Biochemist: The target is a DUF1659 domain-containing protein from Clostridiaceae: MPVNVTPLDSKLKITFSLGTDSNGKEMTQVKTYTGIKASAADEDVYSIADILTSLQSNDVIRVGRLDEKEMTQA

The starting nanobody, numbered sequentially along its chain, is: QVQLVESGGGLVQPGGSLRLSCAASGFTFSDIHMTWVRQAPGKGPEWIAVILKNGVDNRTDSTKGRFTISRDNAKNTLYLQMTSLKPEDTALYYCAKFDKRRKELDYRGPGTQVTVSS

Co-folded model of the target and the binder:
């Protein structure tokens, strides 16, 4: 029985620094952007991240990509 | 000289549609990533949509299914097709080119006002 694999839309996750609290501990925020085509090249997804981060002044800690696949049995 | 001229805004009823245009000149449009950004009074700029030079695009979740970004490299023109407009879409809409060297959006036009009101 063959297994069908269907790529689902990817997500772009960007982790921002919000600065430090009064104790010197770094505060962070993660924003997730949906609707990235599974076929989009990593270079293009990173270019989207560059554009999105240009709209705000917080430092970027991490840029990540989440890919998801649906598996079904024929 | 780099120019970006937005047009197509106006007063529209809720549920209506508009198509915004951004006419570009003074640079090689086909080499540049483009964006639409809006700014309502008293608020900071809000990213709406991005389209890369190769046509890959994305848009903010709040406009998903309602707004479509596109570009026509032969006409040096960026578009934003807006449907199902809501009062909260009222804002001044700008197009911007992405300056890869500076990692900044470059705004050159006056924007085009969209007002959604009954």
């Amino acid at each position: 029985m063959p297994v069908n694999v269907t790529p689902l839309d990817s997500k772009l996750k960007i982790t921002f620094s919000l600065g430090t609290d009064s104790n010197g501990k770094e505060m962070t925020q993660v924003k997730t952007y949906t609707g990235i085509k599974a076929s989009a090249a990593d270079e293009d997804v990173y270019s989207i991240a560059d554009i999105l981060t240009s709209l705000q002044s917080n430092d970027v800690i991490r840029v990540g990509r989440l890919d998801e696949k649906e598996m079904t049995q024929a | 000289q780099v120019q970006l001229v937005e047009s197509g805004g106006g007063l529209v009823q809720p549920g209506g549609s508009l198509r915004l245009s951004c006419a570009a000149s003074g640079f090689t449009f086909s080499d540049i990533h483009m964006t639409w950004v809006r700014q309502a009074p008293g608020k900071g700029p809000e990213w709406i949509a991005v389209i890369l030079k190769n046509g890959v695009d994305n848009r903010t979740d709040s406009t998903k299914g309602r707004f479509t970004i596109s570009r026509d490299n032969a006409k040096n023109t960026l578009y934003l097709q807006m449907t199902s407009l809501k009062p909260e879409d009222t804002a001044l809409y700008y197009c911007a080119k992405f300056d890869k060297r500076r990692k900044e959006l470059d705004y050159r036009g006056p924007g085009t006002q969209v007002t959604v009101s009954s």

Structural biologist: Every binding outcome here is computed from predicted structures, with nothing measured.

Biochemist: The first candidate is T35Y, at a CDR1 threonine that grazes target I51. Should it go into affinity maturation?

Structural biologist: No; it is predicted to undermine binding severely. No reliable pose emerges, but tyrosine may be too bulky here. The start remains the working design.

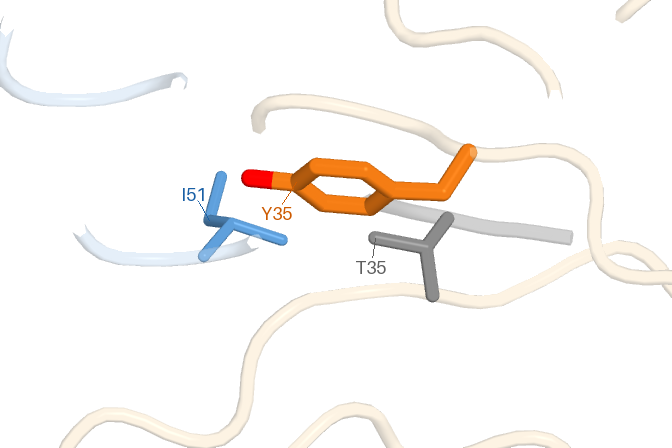
T35Y near target I51, with the old side chain gray, the new one orange and target residues blue. Throughout, dashed lines are the polar contacts of just the one model drawn; the description keeps to bonds found in a majority of the models.

Biochemist: In CDR3, L105 rests on target L55. Does binding get worse or better with L105F?

Structural biologist: Worse, the prediction says. The new contacts are uncertain; a rigid ring may fit this helix less well than leucine.

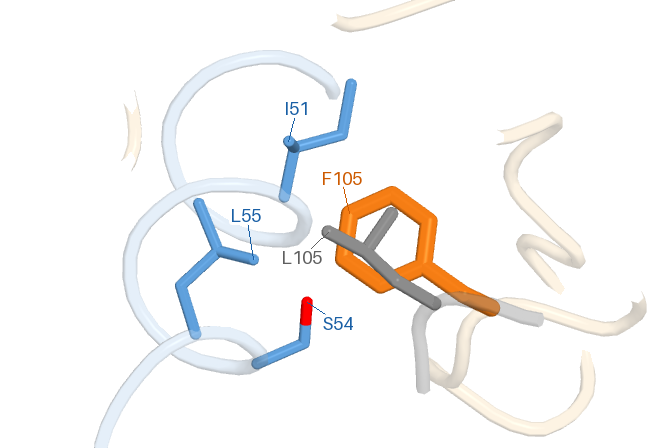
L105F with target I51, S54 and L55.

Biochemist: Is L105M, at that same contact, an upgrade?

Structural biologist: No, more of a predicted sidegrade. Methionine also lies against target L55, so a flexible hydrophobic chain seems acceptable. Leucine stays.

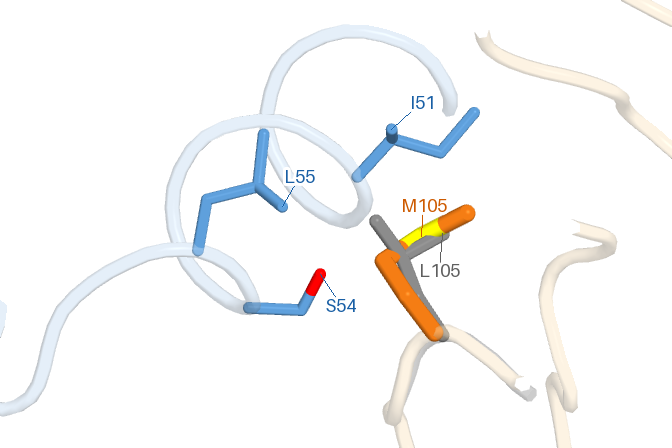
L105M with target I51, S54 and L55.

Biochemist: Binder V56, N58 and L105 touch target D44, I36 and L55, respectively. With V56K, N58R and L105H, would the complex be more or less stable?

Structural biologist: Much less stable, as modelled, with no dependable pose. Arginine and histidine may suit those hydrophobic partners poorly.

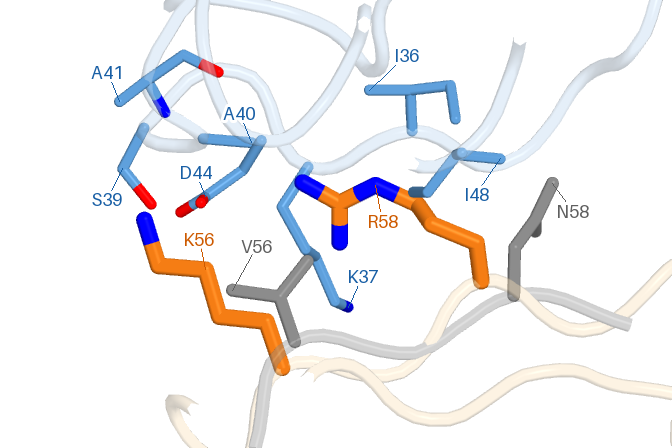
N58R and V56K overlaid on the earlier pose, with target I36, A40, D44 and I48.

Biochemist: Binder T35 grazes target I51, N54 hydrogen-bonds to target D44, and F98 lies against target D50 and I51. Suppose T35F, N54Y and F98I were introduced. What would happen?

Structural biologist: Predicted binding would weaken sharply. The pose is unresolved, though a ring at 35 is again a suspect.

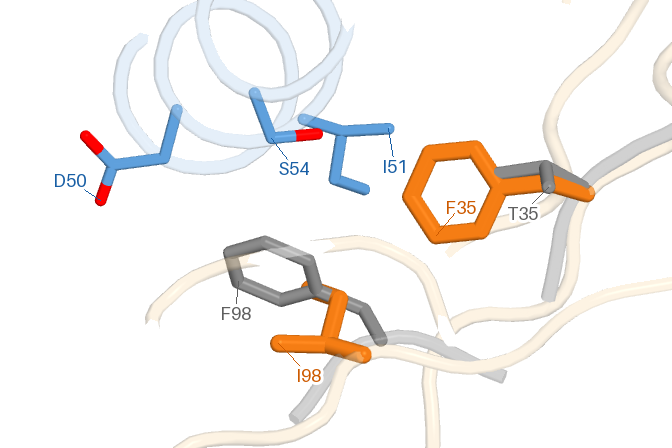
F98I and T35F overlaid on the earlier pose, with target D50, I51 and S54.

Biochemist: Binder L52 contacts target D44, S47 and I48, F98 meets target D50 and I51, and Y107 brushes target L55. Should L52I, F98P and Y107F go forward?

Structural biologist: No; they are expected to undermine binding. Proline could distort CDR3, but without a trustworthy pose that is conjecture.

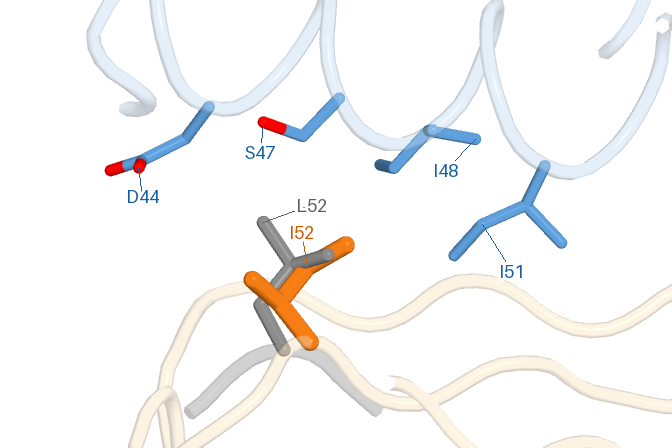
L52I with target D44, S47, I48 and I51.

Biochemist: N54R, L105W and Y107V alter the hydrogen-bond partner of target D44 and two neighbours of target L55. Worse or better?

Structural biologist: Far worse, by prediction. The binder has no convincing placement; tryptophan may be too large at 105, echoing phenylalanine.

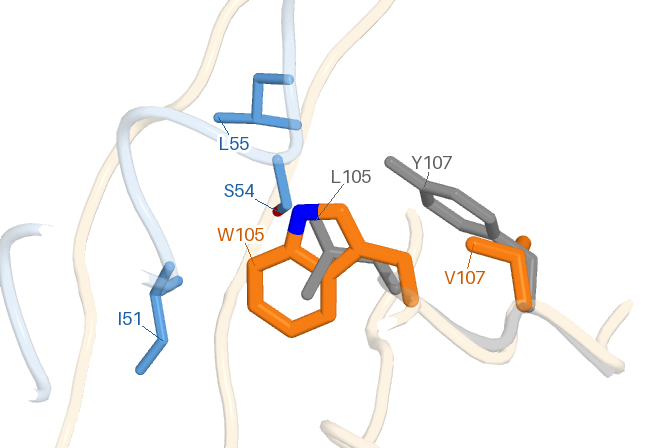
L105W and Y107V overlaid on the earlier pose, with target I51, S54 and L55.

Biochemist: In CDR2, N58 sits against target I36. Is N58F an upgrade?

Structural biologist: Yes, a predicted upgrade. Phenylalanine keeps target I36 and adds Y33, T34, G35 and I48, probably covering this largely nonpolar patch better than a small amide can. The mutation joins the working design.

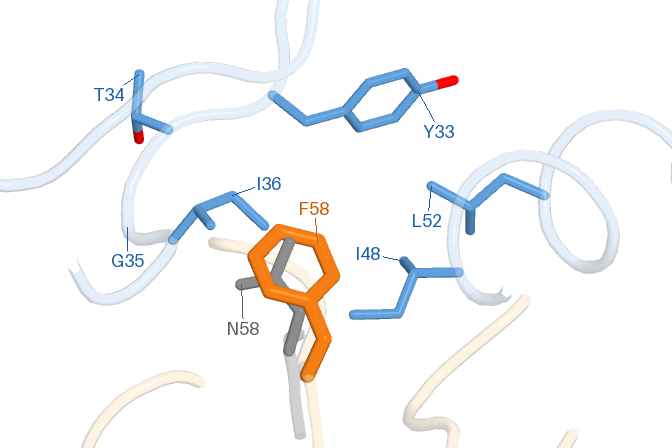
N58F with target Y33, T34, G35, I36 and I48.

Biochemist: Binder K103 forms a salt bridge with target D50, which F98 also touches, while N54 bonds to target D44. Would N54R, F98T and K103R make the complex more or less stable?

Structural biologist: Far less stable in the prediction, with contacts left unclear. Threonine may cover target I51 poorly, though any of the three could contribute.

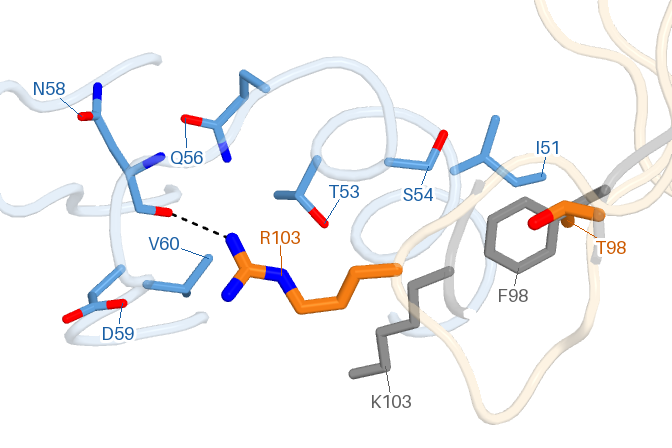
K103R and F98T with target I51, T53 and S54.

Biochemist: Suppose L52Y, F58A and F98I were introduced, where the current residues cover target S47, I36 and I51, among others. What would happen?

Structural biologist: Binding would be expected to drop steeply. No firm pose results, but alanine presumably gives up what the ring at 58 provides.

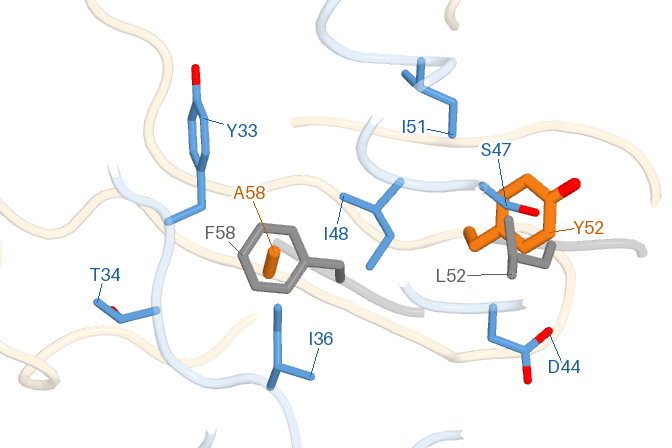
F58A and L52Y with target Y33, I36, D44 and I48.

Biochemist: Binder I32 has no consistent contact, L52 lies on the target's D44 helix, and K103 pairs with target D50. Should I32S, L52S and K103G enter maturation?

Structural biologist: No; modelled binding suffers badly, and the pose is unreliable. The smaller residues at 52 and 103 plausibly sacrifice both packing and a charge pair.

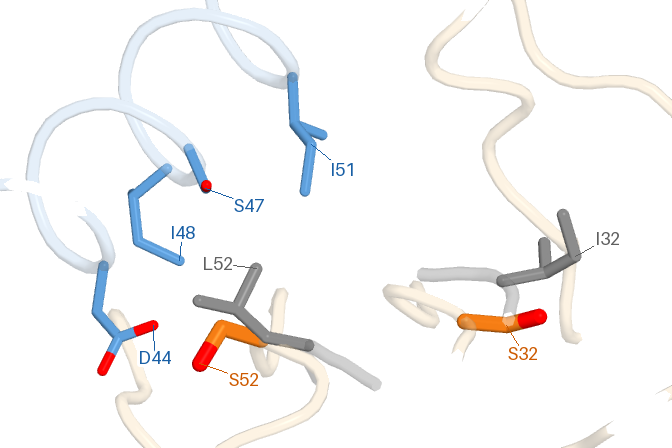
L52S and I32S with target D44, S47, I48 and I51.

Biochemist: Binder V56 now only skims target D44 and I48, while D57 and K100 make no lasting contact. Is binding worse or better with V56K, D57T and K100L?

Structural biologist: Better, according to the prediction. K56 forms a salt bridge with target D44, and binder D61 regains a hydrogen bond to target T34; T57 and L100 stay off the interface. The charge pair is an attractive explanation, though not isolated, and suggests that V56K's earlier companions caused that setback. All three enter the working design.

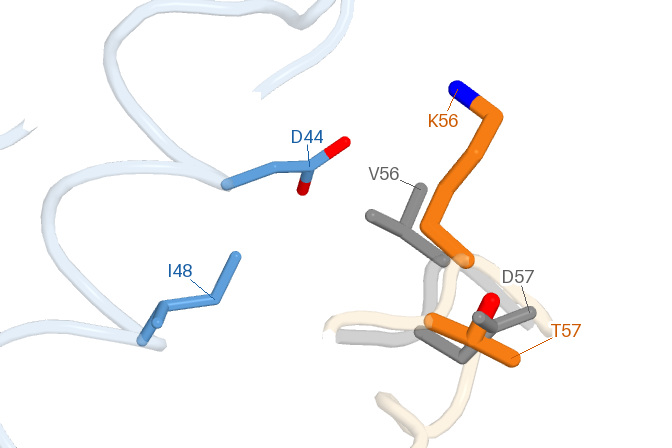
V56K and D57T with target D44 and I48.

Biochemist: Binder V50, L52 and F58 surround target I48, and Y107 brushes target L55. Is the combination V50Y, L52Y, F58I and Y107L an upgrade?

Structural biologist: No, a large predicted downgrade, without a credible pose. Two tyrosines may crowd the helix while position 58 loses its ring.

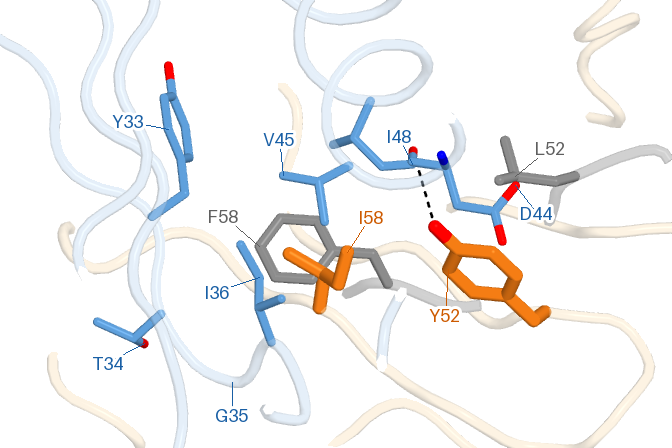
F58I and L52Y with target Y33, I36, D44 and I48.

Biochemist: If L105G removed the side chain resting on target L55, would the complex be more or less stable?

Structural biologist: Less stable, as computed. Glycine only grazes target S54. Binder F98 picks up target L55, but F98 and K103 both lose target D50, salt bridge included. Leucine seems to position CDR3 as well as supply packing.

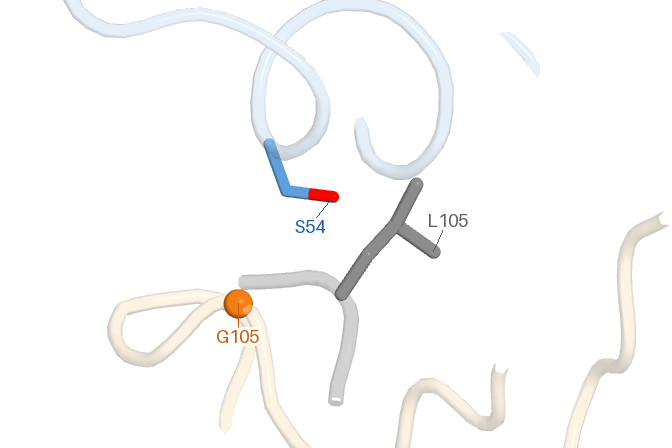
L105G near target S54, with the old binder overlaid on the new pose.

Biochemist: Binder L52 and F58 flank target I48, F98 covers target D50 and I51, and E104 skims target S54. Suppose L52I, F58Y, F98L and E104Q were introduced. What then?

Structural biologist: Predicted binding would weaken greatly. The geometry is too uncertain to say why; several modest shape changes may add up.

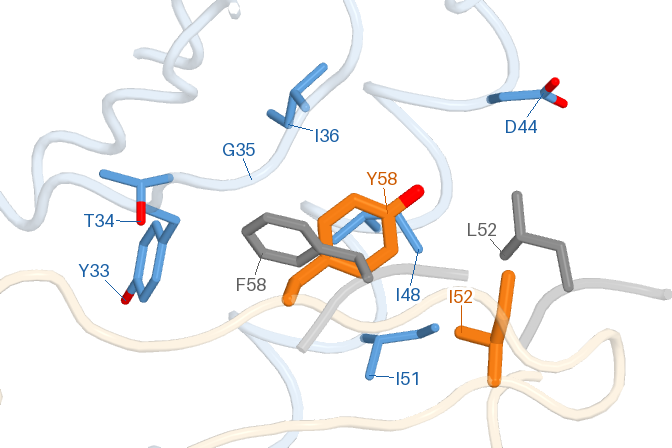
F58Y and L52I with target Y33, I36, D44 and I48.

Biochemist: L52G, F58Y and L105I change the same pair around target I48, plus the leucine on target L55. Should they go into maturation?

Structural biologist: No; computed binding falls heavily, with no settled pose. Glycine probably leaves a gap at 52, and tyrosine's own effect at 58 remains unknown.

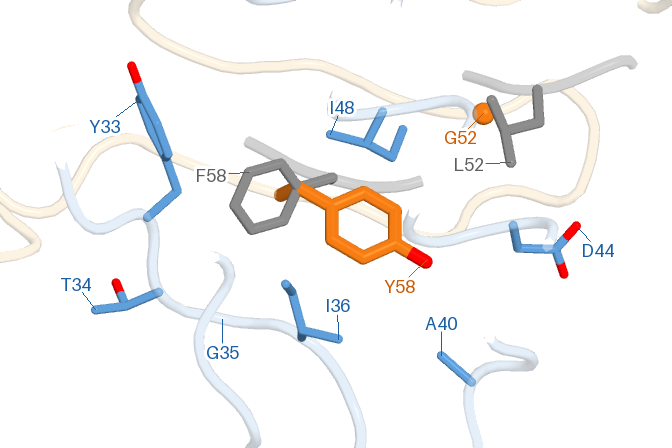
F58Y and L52G with target Y33, I36, A40, D44 and I48.

Biochemist: F29S and I32S in CDR1, with D99S and R101I in CDR3, replace residues lacking any regular target contact. Worse or better?

Structural biologist: Better, as predicted. The new residues make no steady contacts either, but the framework's contacts shift: V37 and P45 reach target L55, and W47 trades target Y33 and L55 for I48. Binder H33 loses target I51. The effect looks indirect, and the contacts don't single out a cause. All four join the working design.

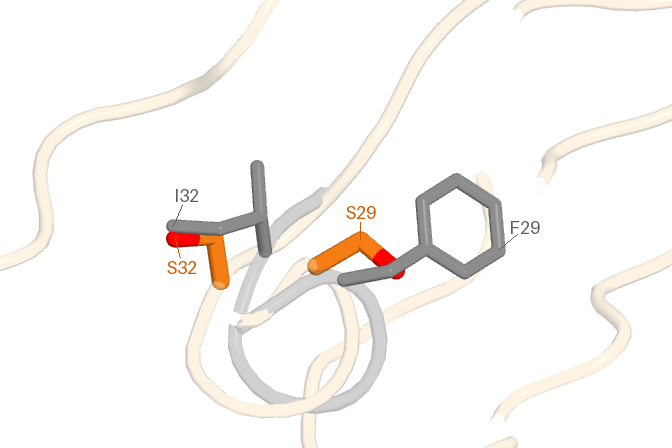
F29S and I32S, with no target residue near enough to draw.

Biochemist: In CDR2, V50 lies against target I51. Is V50F an upgrade?

Structural biologist: No, a major downgrade in the prediction. The ring touches target I48 and I51, H33 gains target S47 and I51, and F58 swaps target A40 for I36. However, V37 loses target L55 and W47 loses target I48. The extra bulk may push the framework off the helix, so valine stays.

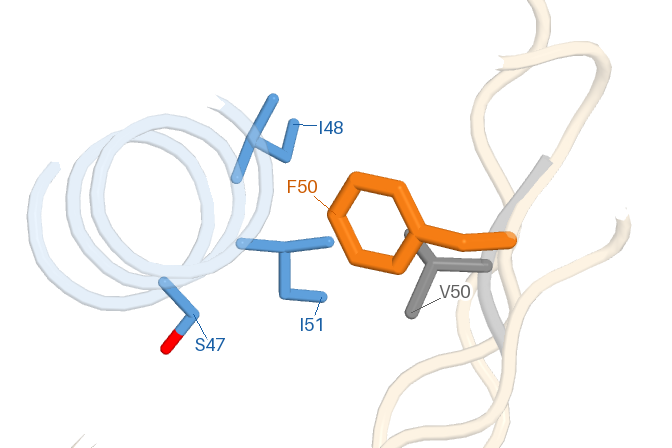
V50F with target S47, I48 and I51.

Biochemist: Which candidate is best overall?

Structural biologist: The one carrying F29S, I32S, V56K, D57T, N58F, D99S, K100L and R101I. It is predicted to bind far better than the start, with moderate confidence in its interface: QVQLVESGGGLVQPGGSLRLSCAASGFTSSDSHMTWVRQAPGKGPEWIAVILKNGKTFRTDSTKGRFTISRDNAKNTLYLQMTSLKPEDTALYYCAKFSLIRKELDYRGPGTQVTVSS

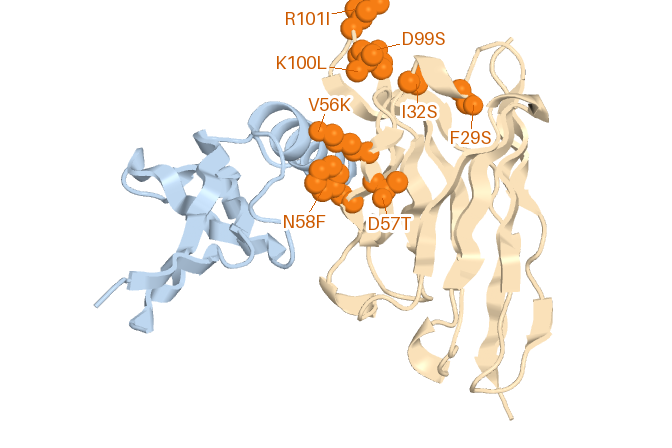
The final complex, with the target pale blue, the binder pale orange and the changed side chains as orange spheres.

Biochemist: What does this target want from a binder?

Structural biologist: The predictions favor closely fitted hydrophobic cover for its helical I48, I51, L52 and L55, supplied by the binder's framework V37, P45 and W47 together with V50, F98 and L105. Phenylalanine at binder 58 is the one individually isolated gain, and ends up against target A40, D44 and I48. At binder 105, leucine or methionine is preferred to phenylalanine or glycine.

Around that core, they favor polar partners: N54 and a positive K56 for target D44, H33 for target S47, and D61 for target T34. They argue against aromatic bulk at binder 35 and 50. They also lean toward keeping binder L52 and F98, since every candidate replacing either fares worse, although always alongside other mutations.